Researcher: How does a small protein grip a surface that mixes charged strands, a long loop rich in arginine and proline, and a helix bearing greasy side chains? That is the problem posed by small ribosomal subunit protein bS6 from Candidatus Niyogibacteria.

The target sequence is: MEKESDPRLYEISYLVKADDDQSAAVEAASVSGAIEKEHGIVTSQNSPVRKTLSYPVDGAKDGWWGWIKFMAKPEVLAAIEGELKEIKQIFRFSIFKINKADMAERPARKRRVVPVPPAEKTDIAEIDKKLEEMLGN

The starting 79-residue minibinder is: GEVTFEFEDGVLRARARSRRWRITLYFVRDKDGWELQAVRINGELRPVHSLRYPADASDEELAGFALLILERLERRLNQ

This is the structural model for those sequences.
């Protein structure tokens, strides 16, 4: 019996110490690496952008701000946070849940839908290709 | 077959009844459409990218897309 919850959407905002855009990209990769180590799935991210800080942080006048949107089970967030706290180049980070909930009532837990053929041209070969890539074939 | 949809916190979960494999598809909607972003197979979560369906699709059409993906995936897993 499986006890794990379903994955949820999160975003991490982070500030890293770096010397240039290339070294900032290395630090961004350690952020995404922590997510992936805990079996999170990165869905999108930007390249970090240099910002002059309002006040120096750990002696640095500049930091690189970036964000990563990811899907992860809620129970792994603490492990991700713990890993990120050990990375000295990360000045700070915040993880928050991406909640696109309309403030409307909660959706029904389940609804059963009788499928019809998709209206758009569906490229079965593309589906097979992506599934092969996912399975490692 | 029927497809069960559960929508929570921006993620649409899709399953088909009576499968040999426990497979859940996770779709996320943005302004450009629905995108399959992950698949769970017997508890293991795996990323999938670039499989999209139009935002204006009916639930029945999206369920058809989901069912097609489930059937293709199940076929490969049964080999």
């Amino acid at each position: 019996m499986e006890k794990e919850s379903d994955p949820r959407l999160y975003e991490i905002s982070y500030l890293v110490k770096a010397d240039d855009d290339q070294s900032a990209a290395v630090e961004a990769a350690s952020v995404s690496g922590a997510i992936e180590k805990e079996h999170g799935i990165v869905t999108s991210q930007n390249s970090p952008v240099r910002k002059t800080l309002s006040y120096p942080v750990d002696g640095a006048k500049d930091g690189w701000w970036g964000w990563i949107k990811f899907m992860a089970k809620p129970e792994v967030l603490a492990a991700i946070e713990g890993e990120l706290k050990e990375i000295k180049q990360i000045f700070r980070f915040s993880i928050f849940k991406i909640n696109k909930a309309d403030m409307a009532e909660r959706p029904a837990r389940k609804r059963r839908v009788v499928p019809v053929p998709p209206a758009e041209k569906t490229d079965i070969a593309e589906i097979d290709k992506k599934l092969e890539e996912m399975l490692g074939n | 077959g029927e497809v069960t949809f559960e929508f929570e916190d921006g993620v649409l979960r899709a399953r088909a009844r009576s499968r040999r494999w426990r497979i859940t598809l996770y779709f996320v909607r943005d302004k450009d459409g629905w995108e399959l972003q992950a698949v769970r197979i017997n508890g293991e979560l795996r990323p999938v990218h670039s499989l999209r369906y139009p935002a204006d699709a009916s639930d029945e059409e999206l369920a058809g897309f989901a069912l097609l993906i489930l059937e293709r995936l199940e076929r490969r897993l049964n080999q």

Modeller: Every structure and verdict here comes from prediction, not measurement. Each variant is compared with the parent sequence, the best binder so far.

Researcher: Binder Asp9 forms a salt bridge with target Lys97, while binder Arg17 has no steady partner. Is Asp9Glu with Arg17His, both in loops, worth pursuing?

Modeller: No, it's predicted to bind worse. The bridge disappears, and Glu9 only grazes target Lys100, Met103 and Arg106. That loss may be responsible, though this variant cannot separate the substitutions.

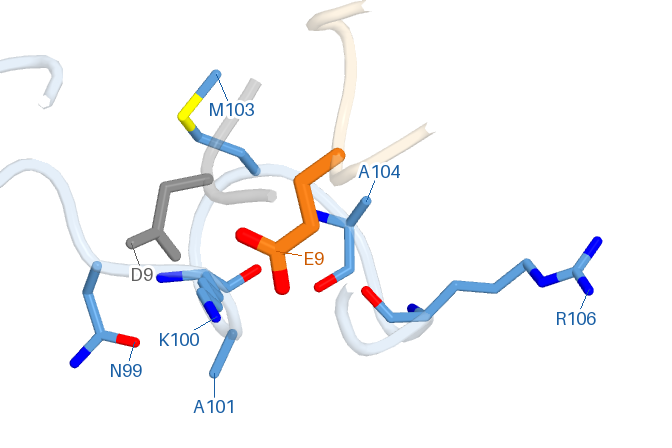
Asp9Glu near target Lys100, Met103 and Arg106, with the parent overlaid on the new pose, the old side chain gray, the new one orange and target residues blue. The close-ups each come from a single predicted structure, whose polar contacts are dashed; the text follows the consensus of the predictions, so the two can differ.

Researcher: In the binder's first strand, Val3 makes a backbone hydrogen bond with target Val113, and Thr4 rests against target Lys110. Characterise the effect of Val3Gln with Thr4Ala.

Modeller: Unfavourable: predicted binding suffers. Both contacts go, and binder Phe5 and Phe7 now pair with target Val113 and Arg111, suggesting that the strand slips into a poorer register.

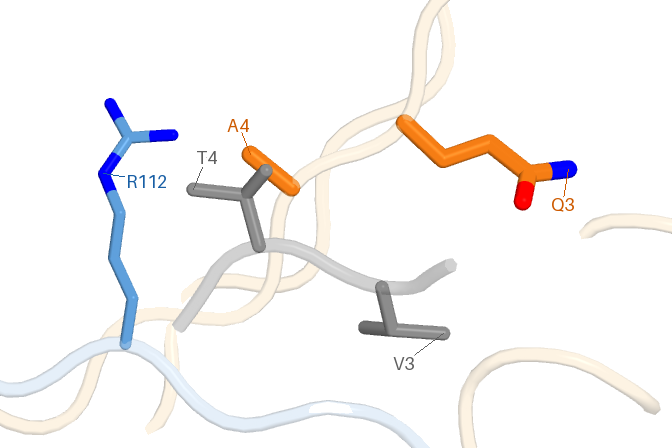
Val3Gln and Thr4Ala near target Arg112, with the parent overlaid.

Researcher: Would Asp9Glu alone hurt, given that bridge to target Lys97?

Modeller: Yes, it's predicted to hurt. Glu9 loses the bridge and merely brushes target Asn99. The charge is unchanged, so the extra methylene probably misplaces the carboxylate.

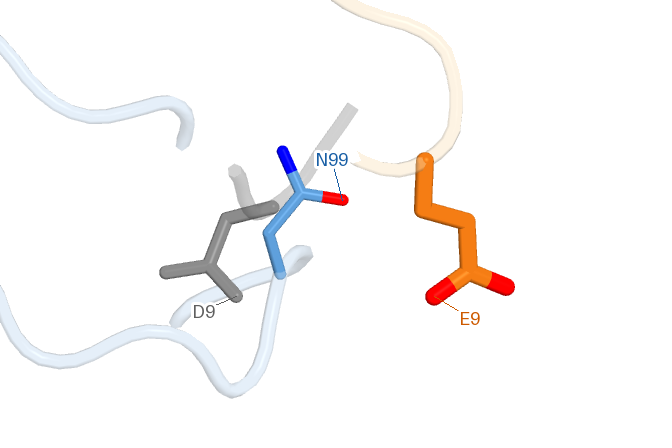
Asp9Glu near target Asn99, with the parent overlaid.

Researcher: I'm deciding whether to order Thr4Ser, Leu68Met and Arg72Leu together. Thr4 touches target Lys110. On the binder's helix, Leu68 and Arg72 meet target Ile127, and Arg72 also reaches target Ile124 and Asp128. Better or worse?

Modeller: Far worse; predicted binding drops sharply, and no reliable pose emerges. Leucine cannot keep the salt bridge to target Asp128, which is one possible cause.

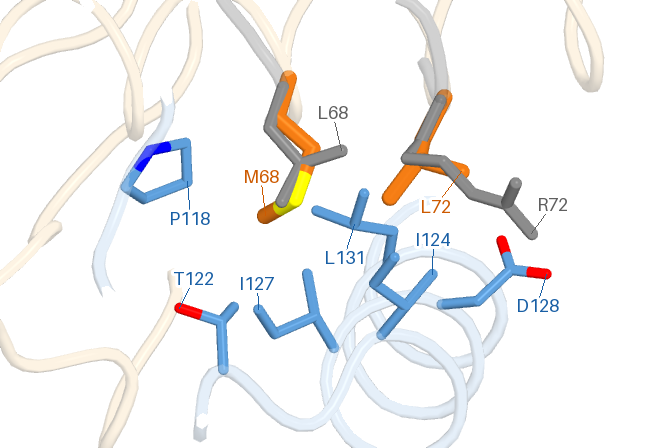
Arg72Leu and Leu68Met with target Ile124, Ile127 and Asp128.

Researcher: In the binder's sheet, Arg15 skims target Asp6 and Val39 sits against target Met134. Is Arg15Lys with Val39Arg worth pursuing?

Modeller: No, it's expected to bind far worse, and its placement is uncertain. Putting a long, charged side chain at a hydrophobic contact is the likelier problem, though it isn't tested alone.

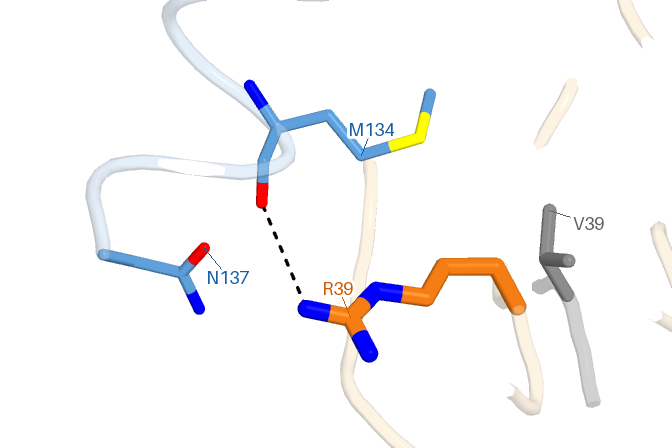
Val39Arg with target Met134 and Asn137.

Researcher: Gln37, on the binder's fourth strand, touches target Thr43. Characterise the effect of Gln37Leu.

Modeller: Unfavourable: modelled binding weakens. Leucine adds target Ile41 and Met71 as neighbours, but the binder's first strand loses backbone bonds to target Arg111 and Val113. The local gain may not repay that loss.

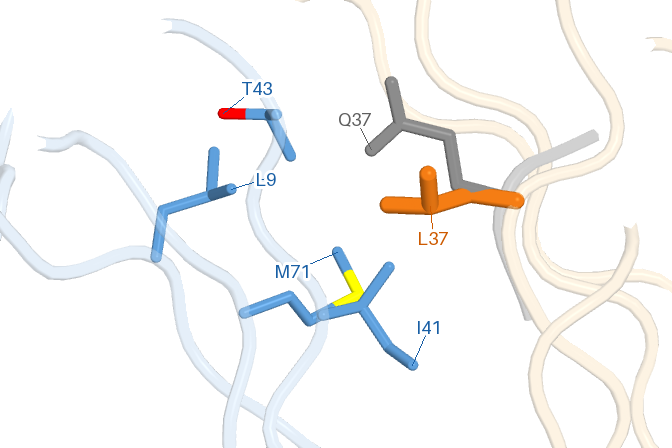
Gln37Leu with target Ile41, Thr43 and Met71.

Researcher: Binder Glu6 lies against target Arg109 and Lys110, binder Glu8 bridges to target Arg8, and binder Val48, in a loop, touches target Met134. Would Glu6Lys, Glu8Arg and Val48Phe together hurt?

Modeller: No, they're predicted to help, actually, and all three enter the parent sequence. Lys6 bridges to target Asp6, and Phe48 spreads across target Lys130, Leu131 and Met134. Those gains plausibly outweigh placing the new arginine near the target's positive Arg8 and Lys97, but no single substitution can be credited.

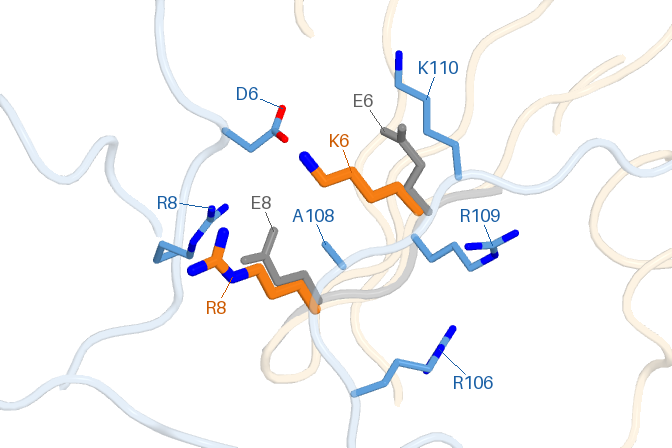
Glu6Lys and Glu8Arg with target Asp6, Arg8, Ala108 and Arg109.

Researcher: Binder Asp9 still pairs with target Lys97. If I order Asp9Asn, do I get better or worse binding?

Modeller: Worse; computed binding drops. Asparagine hydrogen-bonds to the backbone of target Ile98 and Lys100, which apparently cannot replace the salt bridge. Taken with the glutamate result, this suggests that both charge and reach matter.

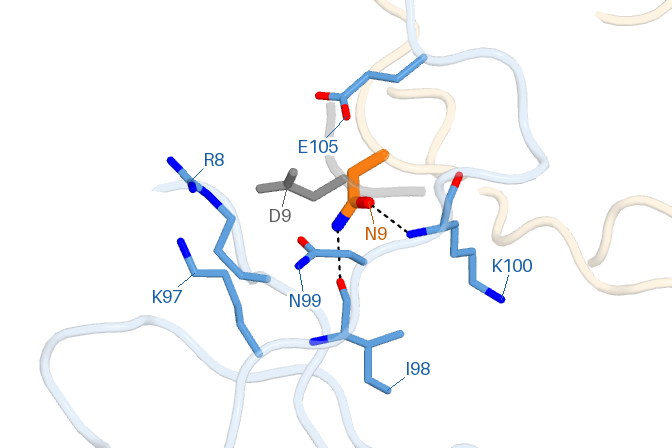
Asp9Asn with target Lys97, Ile98 and Lys100.

Researcher: Gly64, in the binder's helix, lightly contacts target Pro115, Val116 and Pro118. Is Gly64Ala worth pursuing?

Modeller: No, it's predicted to bind worse. Alanine grazes only target Val116, and the first strand's backbone pairing shifts. Even a methyl group may crowd the target's loop here.

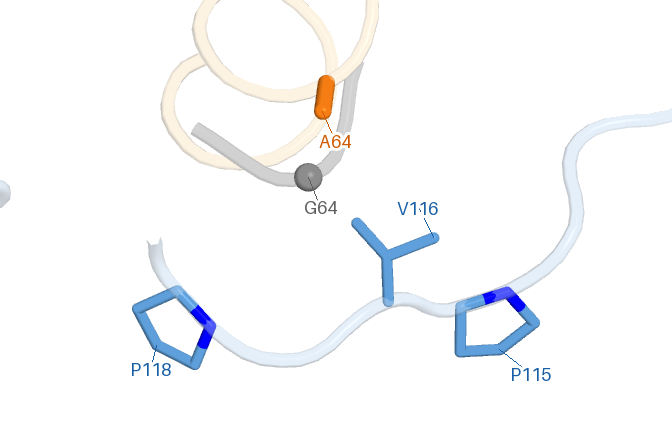
Gly64Ala with target Pro115, Val116 and Pro118.

Researcher: Characterise Phe7His, Gly10Glu and Arg29Glu together. The old contacts are faint: Phe7 with target Asp102, Arg106 and Ala108, Gly10 with target Leu9 and Lys100, and Arg29 with that same lysine.

Modeller: Strongly unfavourable: predicted binding suffers badly. His7 touches target Arg106 and Glu29 forms a salt bridge with it, but binder Val28 loses target Leu9 and binder Val3 loses its backbone bond. Replacing a loop glycine might strain the turn, though the contacts don't explain so large a drop.

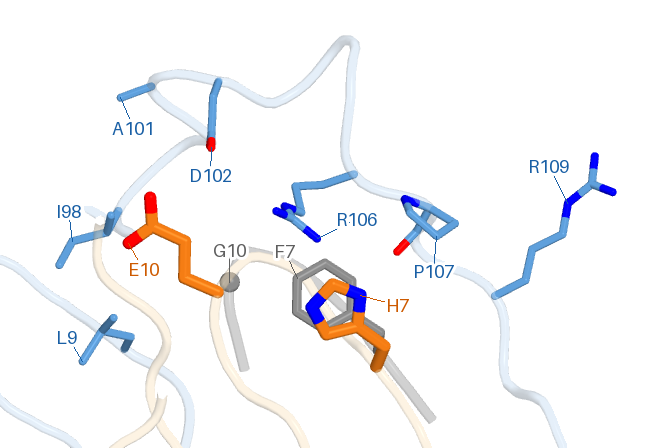
Phe7His and Gly10Glu with target Leu9, Ile98 and Arg106.

Researcher: Binder Phe5 lies along target Arg111 and Val113, and binder Phe48 covers target Lys130, Leu131 and Met134. Would Phe5Leu with Phe48Tyr hurt?

Modeller: Yes, it's expected to hurt. Tyr48 keeps those neighbours and adds a hydrogen bond to the backbone of target Ile127. Leu5 keeps its backbone bond to target Arg111 but stops packing against it. Either that loss or the cost of burying a hydroxyl could be responsible.

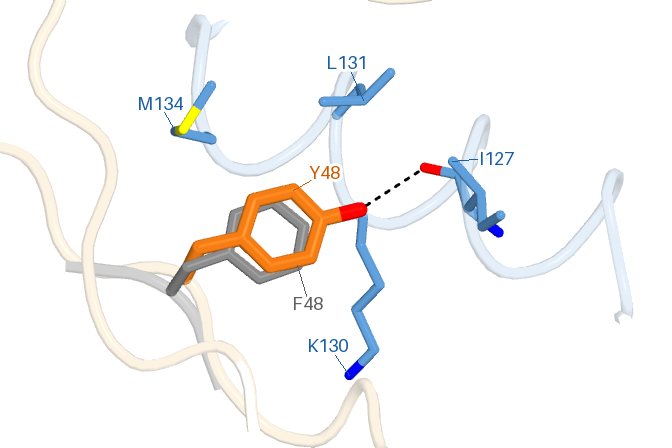
Phe48Tyr with target Ile127, Lys130, Leu131 and Met134.

Researcher: I'm considering ordering Val3Phe, Thr4Tyr and Tyr26Ser together. Val3 and Thr4 meet target Val113 and Lys110. Tyr26, on the binder's third strand, hydrogen-bonds to target Asp6 and leans on target Pro7 and Met71. Better or worse?

Modeller: Far worse in prediction, with no dependable pose. Serine probably leaves a gap where the ring sits, although two bulky additions to the first strand could also interfere.

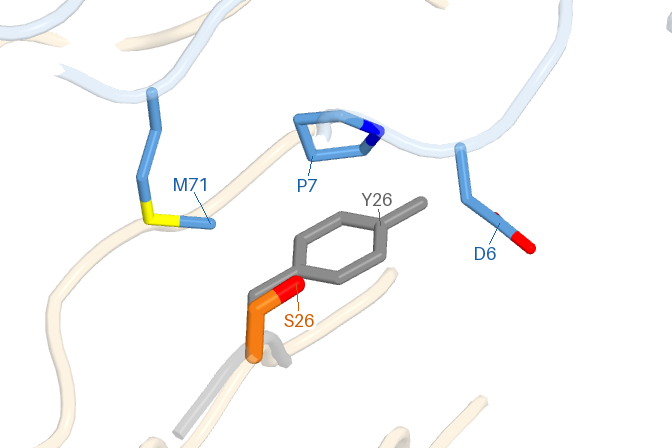
Tyr26Ser overlaid on the parent's pose, with target Asp6, Pro7 and Met71.

Researcher: Binder Arg22, in a loop, grazes target Met1. Binder Glu60, in the helix, touches target Val113 and Val116. Is Arg22Ile with Glu60Gln worth pursuing?

Modeller: Not for binding; the prediction is about the same, so the parent sequence stays. Ile22 finds no steady partner, while Gln60 touches target Val114 and retains a backbone bond to target Val116. That bond needs no side-chain charge, which may explain the tolerance.

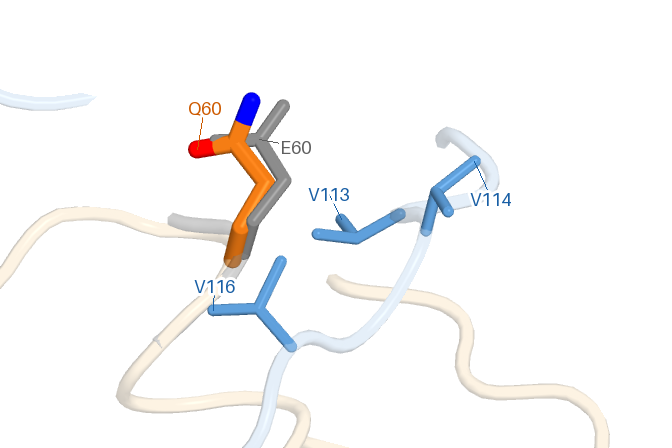
Glu60Gln with target Val113, Val114 and Val116.

Researcher: Binder Glu2 bridges to target Arg112. Arg40, on the binder's fourth strand, bridges to target Glu4 and bonds to the backbone of target Ser5, close to target Lys73. Characterise Glu2Phe with Arg40Met.

Modeller: Favourable: predicted binding improves, and both are carried forward. Phe2 rests on target Arg112 and Met40 on target Lys73. Packing and relief of repulsion from that lysine may outweigh the lost salt bridges, though each substitution's share is unknown.

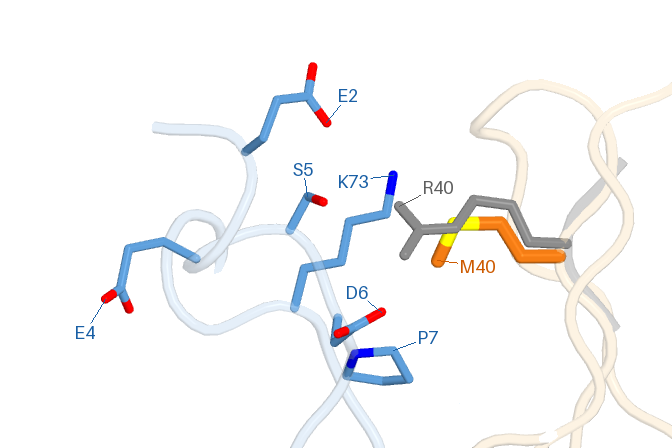
Arg40Met with target Glu4, Ser5 and Lys73.

Researcher: Leu45, on the binder's fifth strand, nestles against target Pro7 and Ile41, while Phe48 covers target Lys130, Leu131 and Met134. Would Leu45Tyr with Phe48Trp hurt?

Modeller: Yes, it's predicted to hurt greatly. The binder has no trustworthy placement, so overcrowding by one or both larger side chains is only an inference.

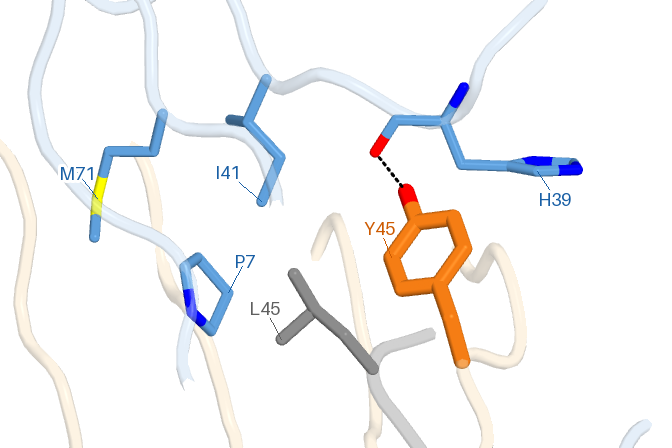
Leu45Tyr with target Pro7, His39, Ile41 and Met71.

Researcher: Suppose I order Phe48Leu alone, against that same patch of target helix. Better or worse?

Modeller: Better; modelled binding improves, and Leu48 joins the parent sequence. It keeps target Lys130, Leu131 and Met134, while binder Ile41 gains contact with target Met134 and binder Leu51 with target Lys130. Leucine probably fills the patch while letting its neighbours settle closer.

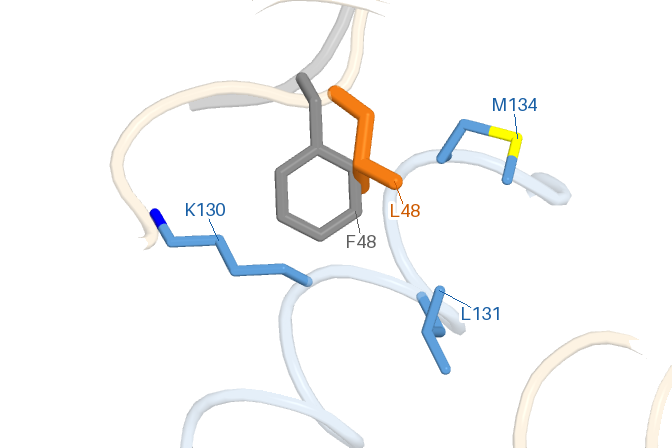
Phe48Leu with target Lys130, Leu131 and Met134.

Researcher: Val11, on the binder's second strand, touches target Leu9 and Met71, and binder Met40 touches target Lys73. Is Val11Glu with Met40Asp worth pursuing?

Modeller: No, it's predicted to bind far worse, without a credible pose. Glu11 would bring charge into a hydrophobic patch, and Asp40 might be repelled by target Glu4 despite the nearby lysine. Either could contribute.

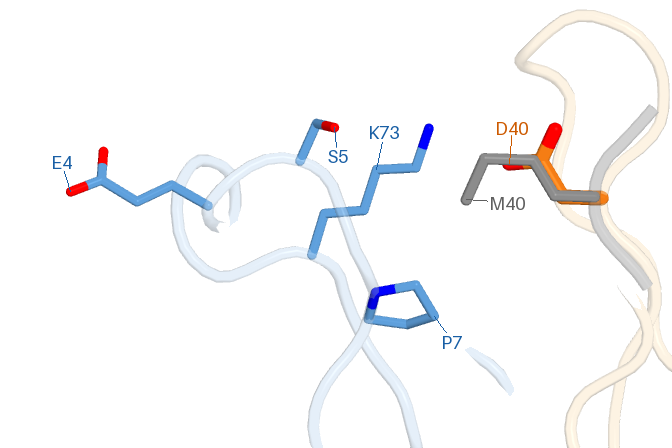
Met40Asp with target Glu4, Ser5, Pro7 and Lys73.

Researcher: Which design comes out best overall?

Modeller: The one carrying Glu2Phe, Glu6Lys, Glu8Arg, Arg40Met and Val48Leu. It is predicted to bind far better than the start, with a confidently modelled interface.

Its sequence is: GFVTFKFRDGVLRARARSRRWRITLYFVRDKDGWELQAVMINGELRPLHSLRYPADASDEELAGFALLILERLERRLNQ

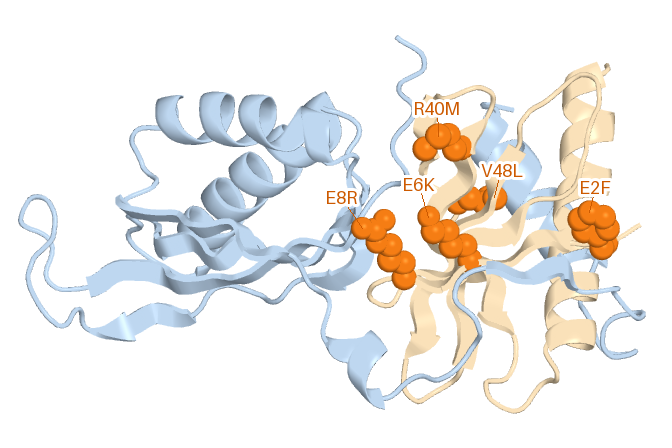
The final complex, with the target pale blue, the binder pale orange and side chains that differ from the start as orange spheres.

Researcher: So what does this target want from a binder?

Modeller: The predictions favour backbone pairing from binder positions 3, 5 and 60 to target Val113, Arg111 and Val116, with glycine at binder position 64 apparently leaving room for the loop. They favour aspartate at binder position 9 for target Lys97, and leucine over phenylalanine at position 48 against the target helix. Binder Gln37 fares better than leucine, despite touching less.

Less certainly, because the evidence comes from combined substitutions, they favour hydrophobic Val11, Val39 and Leu45 on the binder, along with aromatic Tyr26, neutral Met40, and Arg72 facing target Asp128. They argue against putting charge into greasy contacts, enlarging side chains that already fit, and gaining a local contact at the expense of the strand pairing.